A protein surface made mostly of loops poses an awkward chemical problem. Greasy side chains, which gain from being covered, lie among polar groups that are comfortable in water, and a binder has to bury the former without stranding the latter. The site considered here, on the protein Diedel from Drosophila melanogaster, offers just such a mixture.

The target sequence is: ECCTSRELVEFKMDRGDCEAVRAIENYPNGCEVTICADGVAQLGAYCGQGSCNIFGCNCDGGCLSGDWSQEFVRRNQQYGIQIIKVTRLPF

The starting design, a helical minibinder of 65 residues, is: NAELVRLGLDFIKENFEVGSKEFYETKILLMNAAARGLTRDDLPEFYQIVRKRAEKVRREKAAAQ

A model of the two together, with the target as the first chain:
Amino acid sequence: ECCTSRELVEFKMDRGDCEAVRAIENYPNGCEVTICADGVAQLGAYCGQGSCNIFGCNCDGGCLSGDWSQEFVRRNQQYGIQIIKVTRLPF
Amino acid sequence: NAELVRLGLDFIKENFEVGSKEFYETKILLMNAAARGLTRDDLPEFYQIVRKRAEKVRREKAAAQ
């Protein structure tokens, strides 16, 4: 119904830098990124597959789906992602 | 835009207790919309969202009893 949830993932990388996965440096020694359920860095205001209304609801094609941080790790195996902390945000 | 937020908050208060999970989550929808250019034409849809959530809460309470 509404696609307003997201996950803040704090992690370390064995290889590459934070920018490679569209993350930012998390002082002092890691990265952080906000993702949708498909494990991809959130680029828009909501985690809908398509456009949502101004509330983040009625998104075309429904919400992006998947296993959140586990999907993020799988998609980025080449970088050796080591999750430190995952926080599910309501918005 | 402050007027529209106040109208939305008043409607949330009519349907959920201040401090409840539902109040907080629904208020966030309203505040996100306000930041993105909420207009008076958006309020009917917001009211429908609030009513649907309130109905769900009522059904869940009835099922738990």

Every structure and every effect on binding described here is computed, and none is measured. Each trial mutates the working design, meaning the best binder so far, and is judged against it.

At the outset, the binder meets Diedel with its second and third helices and the loop between them. Its Ala33, Leu38, Asp42, Glu45, Phe46 and Ile49 gather around the target's Phe55, and Glu45 also forms hydrogen bonds to the target's Asn53 and Asn58.

The first trial combines I28M, L38F and I49Y. Ile28, in helix 2, has no steady contact with Diedel, while Leu38 in the loop and Ile49 in helix 3 both rest against the target's Phe55. The variant is predicted to bind less strongly than the starting design and is set aside. No reliable bound structure emerges. Larger rings may crowd the space around Phe55, but the three mutations cannot be judged separately.

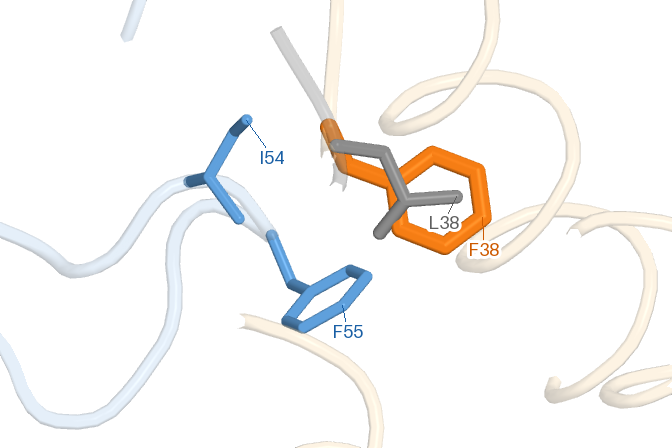
The L38F mutation beside the target's Ile54 and Phe55, with the old side chain in gray, the new one in orange and target residues in blue. Only one of the repeated predictions is pictured each time, with dashes for its possible hydrogen bonds; some don't hold up in repeat predictions, and the text doesn't count them.

Trial 2 makes I28Y alone, putting an aromatic ring in place of that unengaged isoleucine. The modelled complex is likely no tighter or looser than before, so Ile28 stays. Tyr28 does reach the target's Thr4 and Pro90 and hydrogen bonds to its Arg6, while the binder's Glu25 and Asn32 settle against the target's Phe91 and Tyr46, respectively. These added contacts do not explain the lack of improvement.

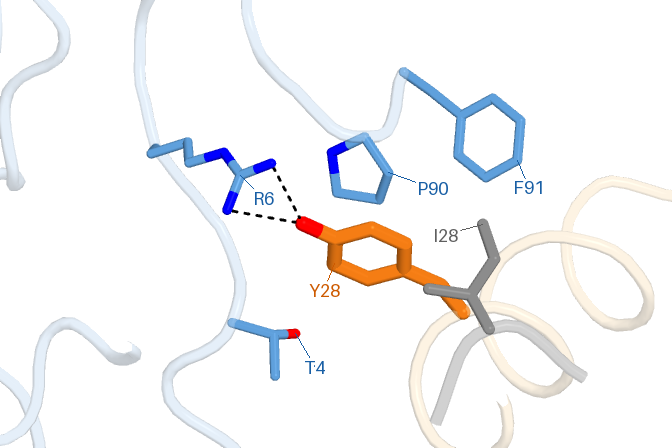
I28Y with the target's Thr4, Arg6, Pro90 and Phe91.

Trial 3 reverses two charges with K27E in helix 2 and K56E in helix 3. Neither lysine touches the target consistently. Predicted binding trails that of the working design, and the variant cannot be placed on Diedel with confidence. Direct contacts offer no explanation, though the shift toward negative charge could affect the binder's own helices or its long-range attraction to the target.

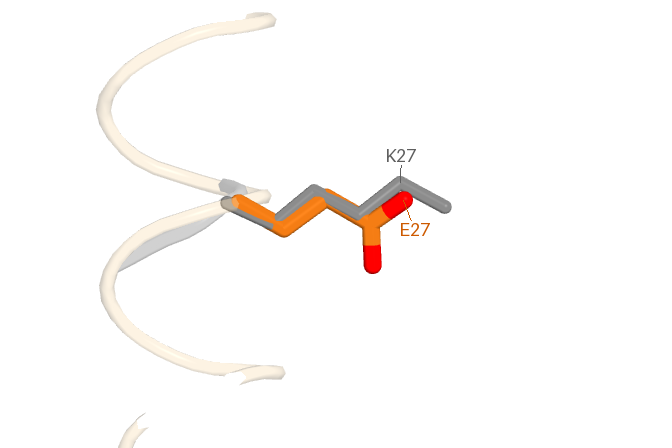
K27E, with the old binder laid onto the new pose and no target residue near enough to draw.

Trial 4 brings K21E, I28T and N32R to helix 2. Lys21 and Ile28 have no steady partner on Diedel, and Asn32 only grazes the target's Tyr46. This variant is expected to bind less strongly than the working design, and its position on the target is uncertain. Threonine is a poor helix former, which may contribute, but any of the mutations could be responsible.

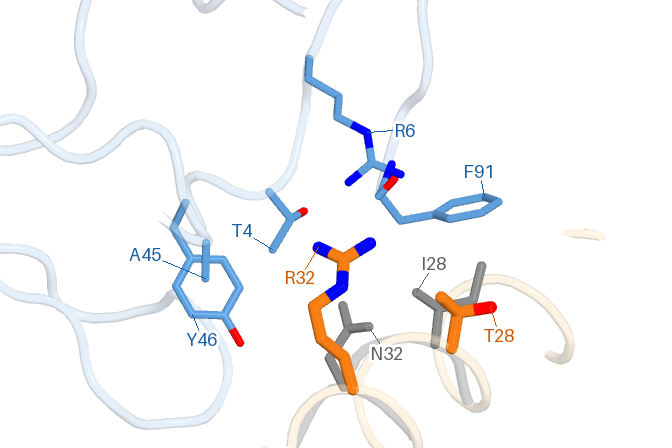
N32R and I28T with the target's Thr4, Arg6, Ala45, Tyr46 and Phe91.

Trial 5 is L29Y, at a helix 2 leucine that lies against the target's Cys2 and Cys57. The complex is predicted to be tighter, and the variant becomes the working design. Tyr29 contacts the target's Thr4, Phe55 and Phe91 and forms a hydrogen bond to the backbone of Phe55. Elsewhere, the binder's Leu38 and Asp42 pick up the target's Ile54, and its Arg53 reaches Pro90, while its Ala33 lets go of Ile54 and its Glu45 loses the bond to Asn58. The gain may come from a ring that spans separate target loops, from the wider rearrangement, or from both.

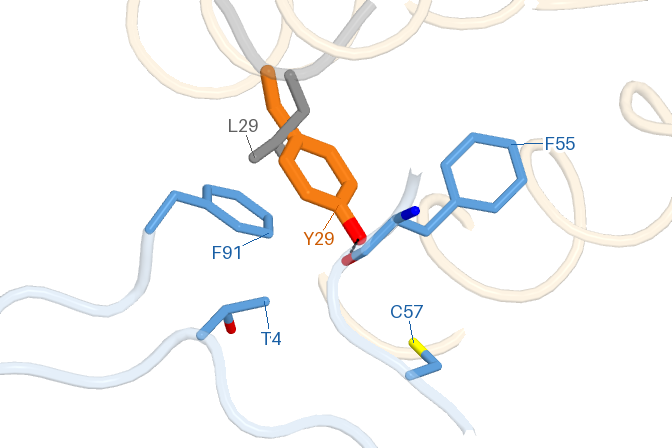
L29Y with the target's Thr4, Phe55, Cys57 and Phe91, the old binder laid onto the new pose.

Trial 6 combines Y29F, A33Y and L38V. All three original residues touch the target's Phe55, with Tyr29 supplying the backbone hydrogen bond and Leu38 also meeting Ile54. Computed binding falls far behind that of the working design, and no dependable complex is found. Removing a hydroxyl, enlarging a small residue and shortening a loop side chain could each disturb the fit around Phe55.

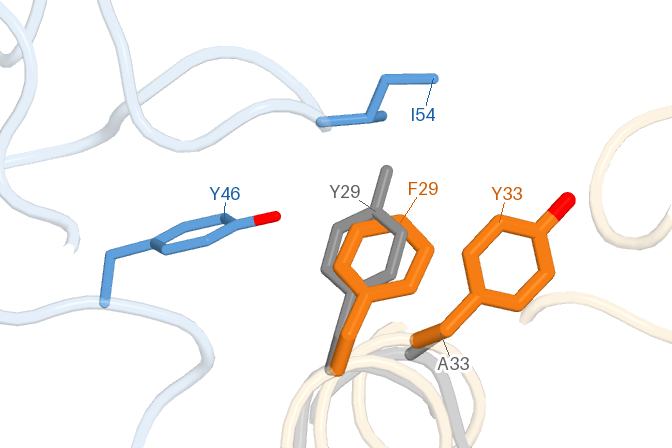
Y29F and A33Y with the target's Tyr46 and Ile54, the old binder superimposed on the new pose.

Trial 7 makes R36L in helix 2, where the arginine lies along the target's Tyr46 and Ile54. The variant is predicted to bind slightly more strongly, and the mutation is carried forward. Leu36 touches the same residues. This patch probably asks only for hydrocarbon, which leucine provides without bringing a charge along.

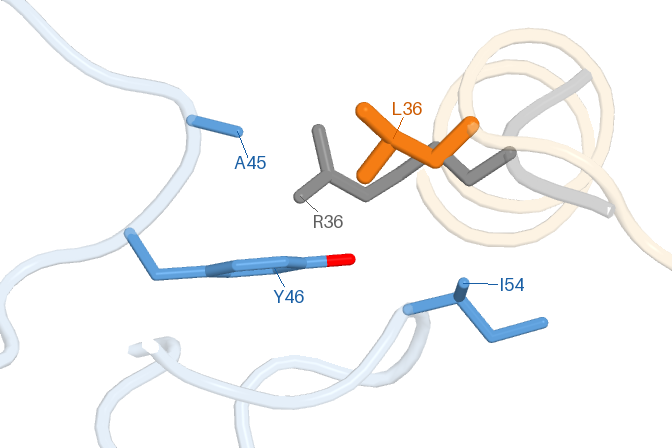
R36L with the target's Ala45, Tyr46 and Ile54.

Trial 8 joins A33V in helix 2 with D42G and E45L in helix 3. Each original residue contacts the target's Phe55, and Asp42 contacts its Ile54 as well. The modelled complex is likely much looser than with the working design, and its geometry is unresolved. Glycine is a reasonable suspect, since it removes a side chain and tends to destabilize helices, but it is not tested alone.

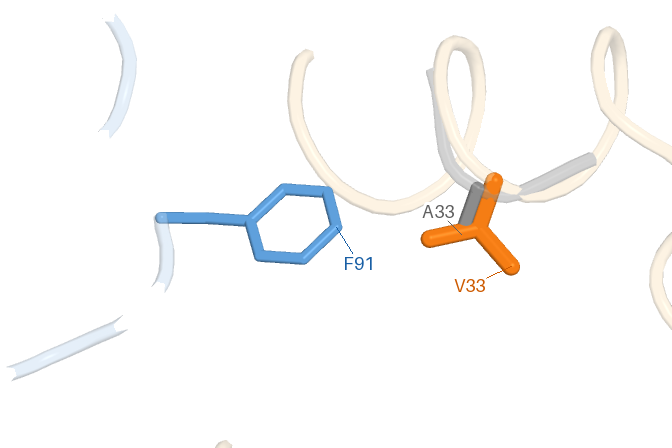
A33V with the target's Phe91, the old binder laid onto the new pose.

Trial 9 restores the original leucine with Y29L, replacing the ring that touches the target's Thr4, Phe55 and Phe91. Predicted binding resembles that of the working design, which keeps its tyrosine. Leu29 touches only Thr4, but the binder's Tyr24, Glu25 and Ile28 now meet Phe91. Meanwhile its Glu25 and Arg53 lose the target's Pro90, and its Leu38 loses Ile54. The new contacts may compensate for the missing ring, so the advantage of tyrosine seems to depend on the surrounding sequence.

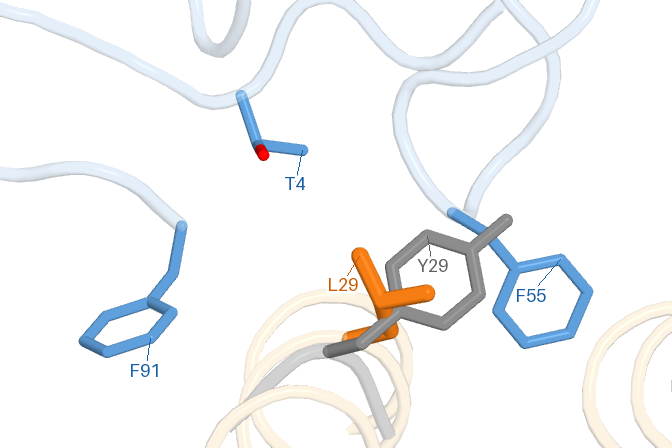
Y29L with the target's Thr4, Phe55 and Phe91, the old binder superimposed on the new pose.

Trial 10 introduces A33V, E45M and R53W. Ala33 and Glu45 flank the target's Phe55, while Arg53, in helix 3, lies against its Pro90 and Phe91. The variant is expected to bind more strongly, and all three mutations enter the working design. Val33 reaches Ile54 as well as Phe55, Met45 stays on Phe55, and Trp53 covers Pro90 and Phe91. The binder's Tyr29 gives up Thr4, and its Leu38 gives up Ile54. Valine may fill a small gap, and tryptophan offers a broad face suited to proline and phenylalanine rings, but the credit belongs to the set.

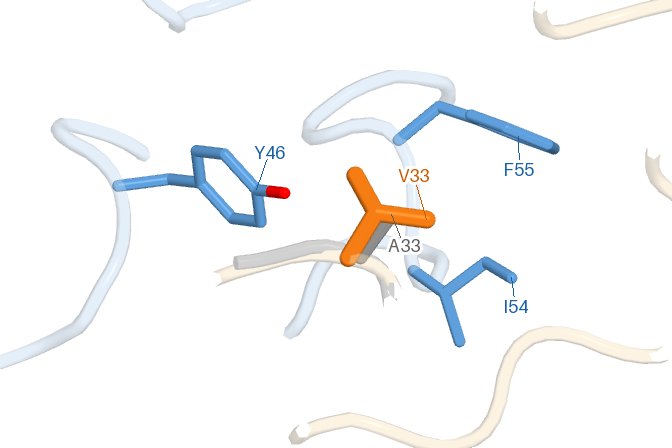
A33V with the target's Tyr46, Ile54 and Phe55.

Trial 11 makes E25Y, at a helix 2 glutamate touching the target's Pro90. The computed complex is about as tight as before, so Glu25 remains. Tyr25 keeps Pro90 and adds the target's Leu89. As at position 28, an extra ring on this stretch of helix finds new contacts without an evident benefit.

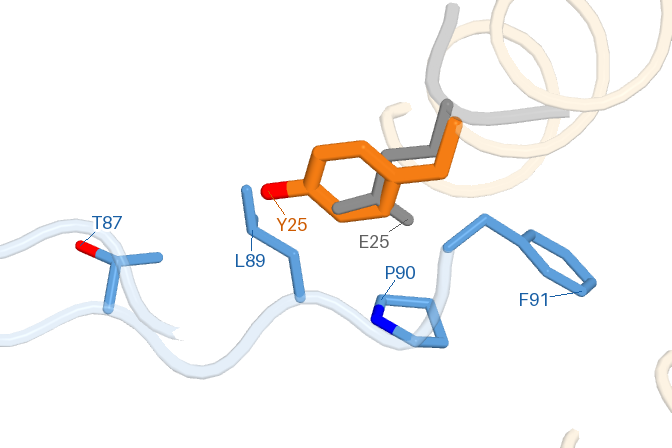
E25Y with the target's Thr87, Leu89, Pro90 and Phe91.

Trial 12 is Y29P. The tyrosine now sits against the target's Phe55 and Phe91 and retains its hydrogen bond to the Phe55 backbone. Predicted binding is far weaker than that of the working design, with no trustworthy arrangement of the two proteins. Proline can replace neither the aromatic ring nor the hydroxyl, and it probably distorts helix 2 as well.

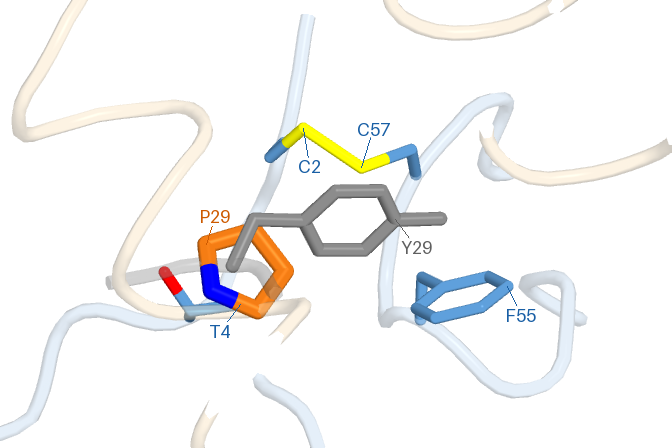
Y29P with the target's Cys2, Thr4, Phe55 and Cys57, the old binder laid onto the new pose.

Trial 13 makes D42W, where the short aspartate of helix 3 meets the target's Ile54 and Phe55. The variant is predicted to bind much less strongly than the working design, and it finds no convincing placement. Hydrophobic neighbors might seem to invite tryptophan, but there is probably too little room for it.

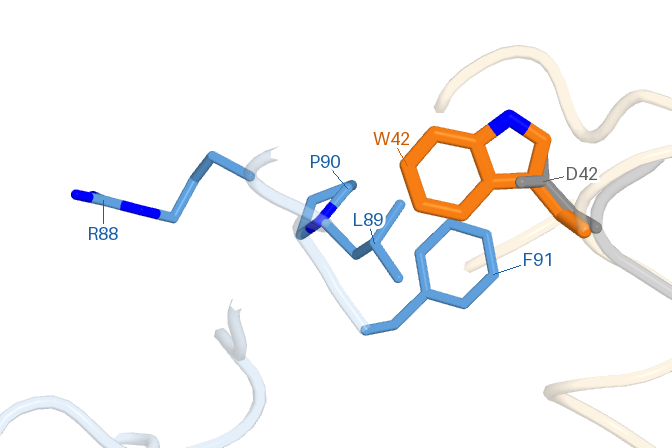
D42W with the target's Arg88, Leu89, Pro90 and Phe91, the old binder superimposed on the new pose.

Trial 14 applies Y29L to the current working design, again replacing the tyrosine that spans the target's Phe55 and Phe91. The modelled complex is likely far looser, and its contacts cannot be read reliably. The same mutation is neutral in trial 9, and the backgrounds differ only by A33V, E45M and R53W. Perhaps those changes prevent the rearrangement that accommodates leucine. Tolerance of a mutation in one design need not carry over to the next.

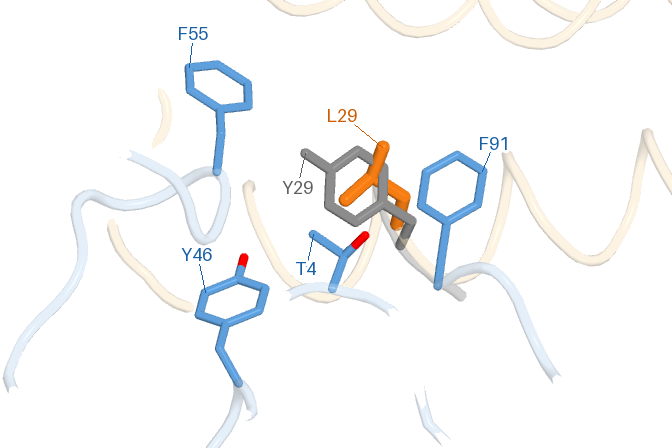
Y29L with the target's Thr4, Tyr46, Phe55 and Phe91.

Trial 15 combines V33Y, G37Y and D42Y. Val33 and Asp42 both contact the target's Ile54 and Phe55, and Gly37, in the binder's loop, just brushes Ile54. Computed binding lags far behind that of the working design, leaving no clear bound structure. Crowding is a plausible cause, and the loop may also need the flexibility of glycine.

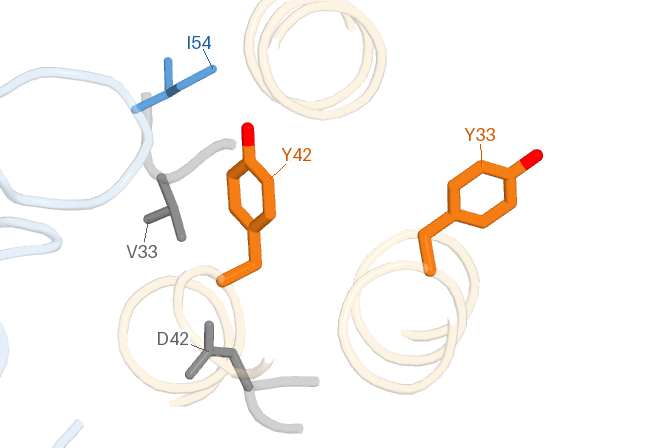
V33Y and D42Y with the target's Ile54, the old binder laid onto the new pose.

Trial 16 pairs N32R with M45E. Asn32 makes only glancing contact with the target's Arg6, and Met45 rests on its Phe55. The variant is predicted to bind more strongly and becomes the working design. Arg32 lies against the target's Ala45 and Tyr46, despite the nearby positive charge of Arg6, and the restored Glu45 still touches Phe55. Arginine's long chain may add enough packing to outweigh the repulsion, or glutamate may suit position 45 better than methionine. Like A33V, N32R appears in both a discarded combination and a retained one, so a group's result is a poor verdict on any one member.

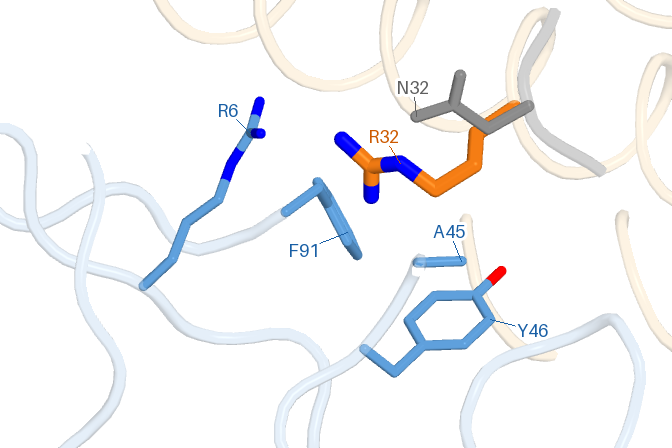
N32R with the target's Arg6, Ala45, Tyr46 and Phe91.

This is the best design overall. It differs from the start by L29Y, N32R, A33V, R36L and R53W, its interface is modelled with confidence, and it is predicted to bind far better than the starting design.

Its sequence is: NAELVRLGLDFIKENFEVGSKEFYETKIYLMRVAALGLTRDDLPEFYQIVRKWAEKVRREKAAAQ

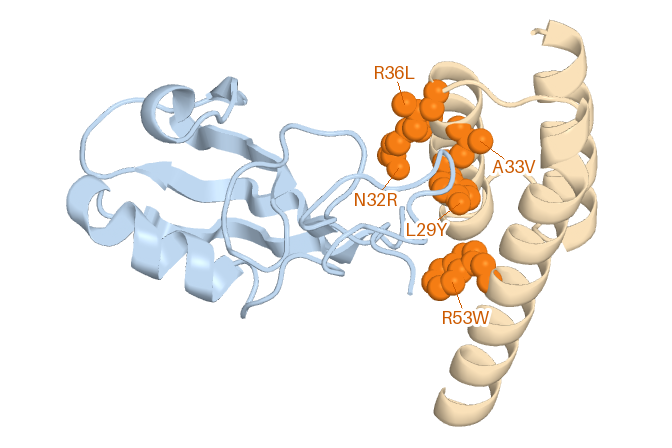
The whole final complex, with the target in pale blue, the binder in pale orange and the side chains that differ from the start as orange spheres.

What the predictions favor against Diedel is, above all, a close fit around the target's Phe55, supplied by the binder's Tyr29, Val33, Leu38, Asp42, Glu45, Phe46 and Ile49. In the final setting, position 29 favors tyrosine, which touches the target's Tyr46, Phe55 and Phe91 while hydrogen bonding to the Phe55 backbone. Compact side chains appear to suit positions 33 and 42, and leucine has a slight edge over arginine at 36, beside the target's Ala45, Tyr46 and Ile54. The best design also lays a long side chain from position 32 over Ala45 and Tyr46, and a broad aromatic from position 53 over the target's Pro90 and Phe91, though neither is tested alone.

The predictions argue against proline at 29, leucine there once the surrounding residues have changed, and tryptophan at 42. Less directly, they discourage combinations that put large rings at 33, 37, 38 or 49, glycine at 42, or glutamates in place of Lys27 and Lys56. Tyrosine at 25 or 28 adds contact with no predicted gain. This site seems to reward side chains sized to the space around its Ile54 and Phe55 more than sheer hydrophobic bulk.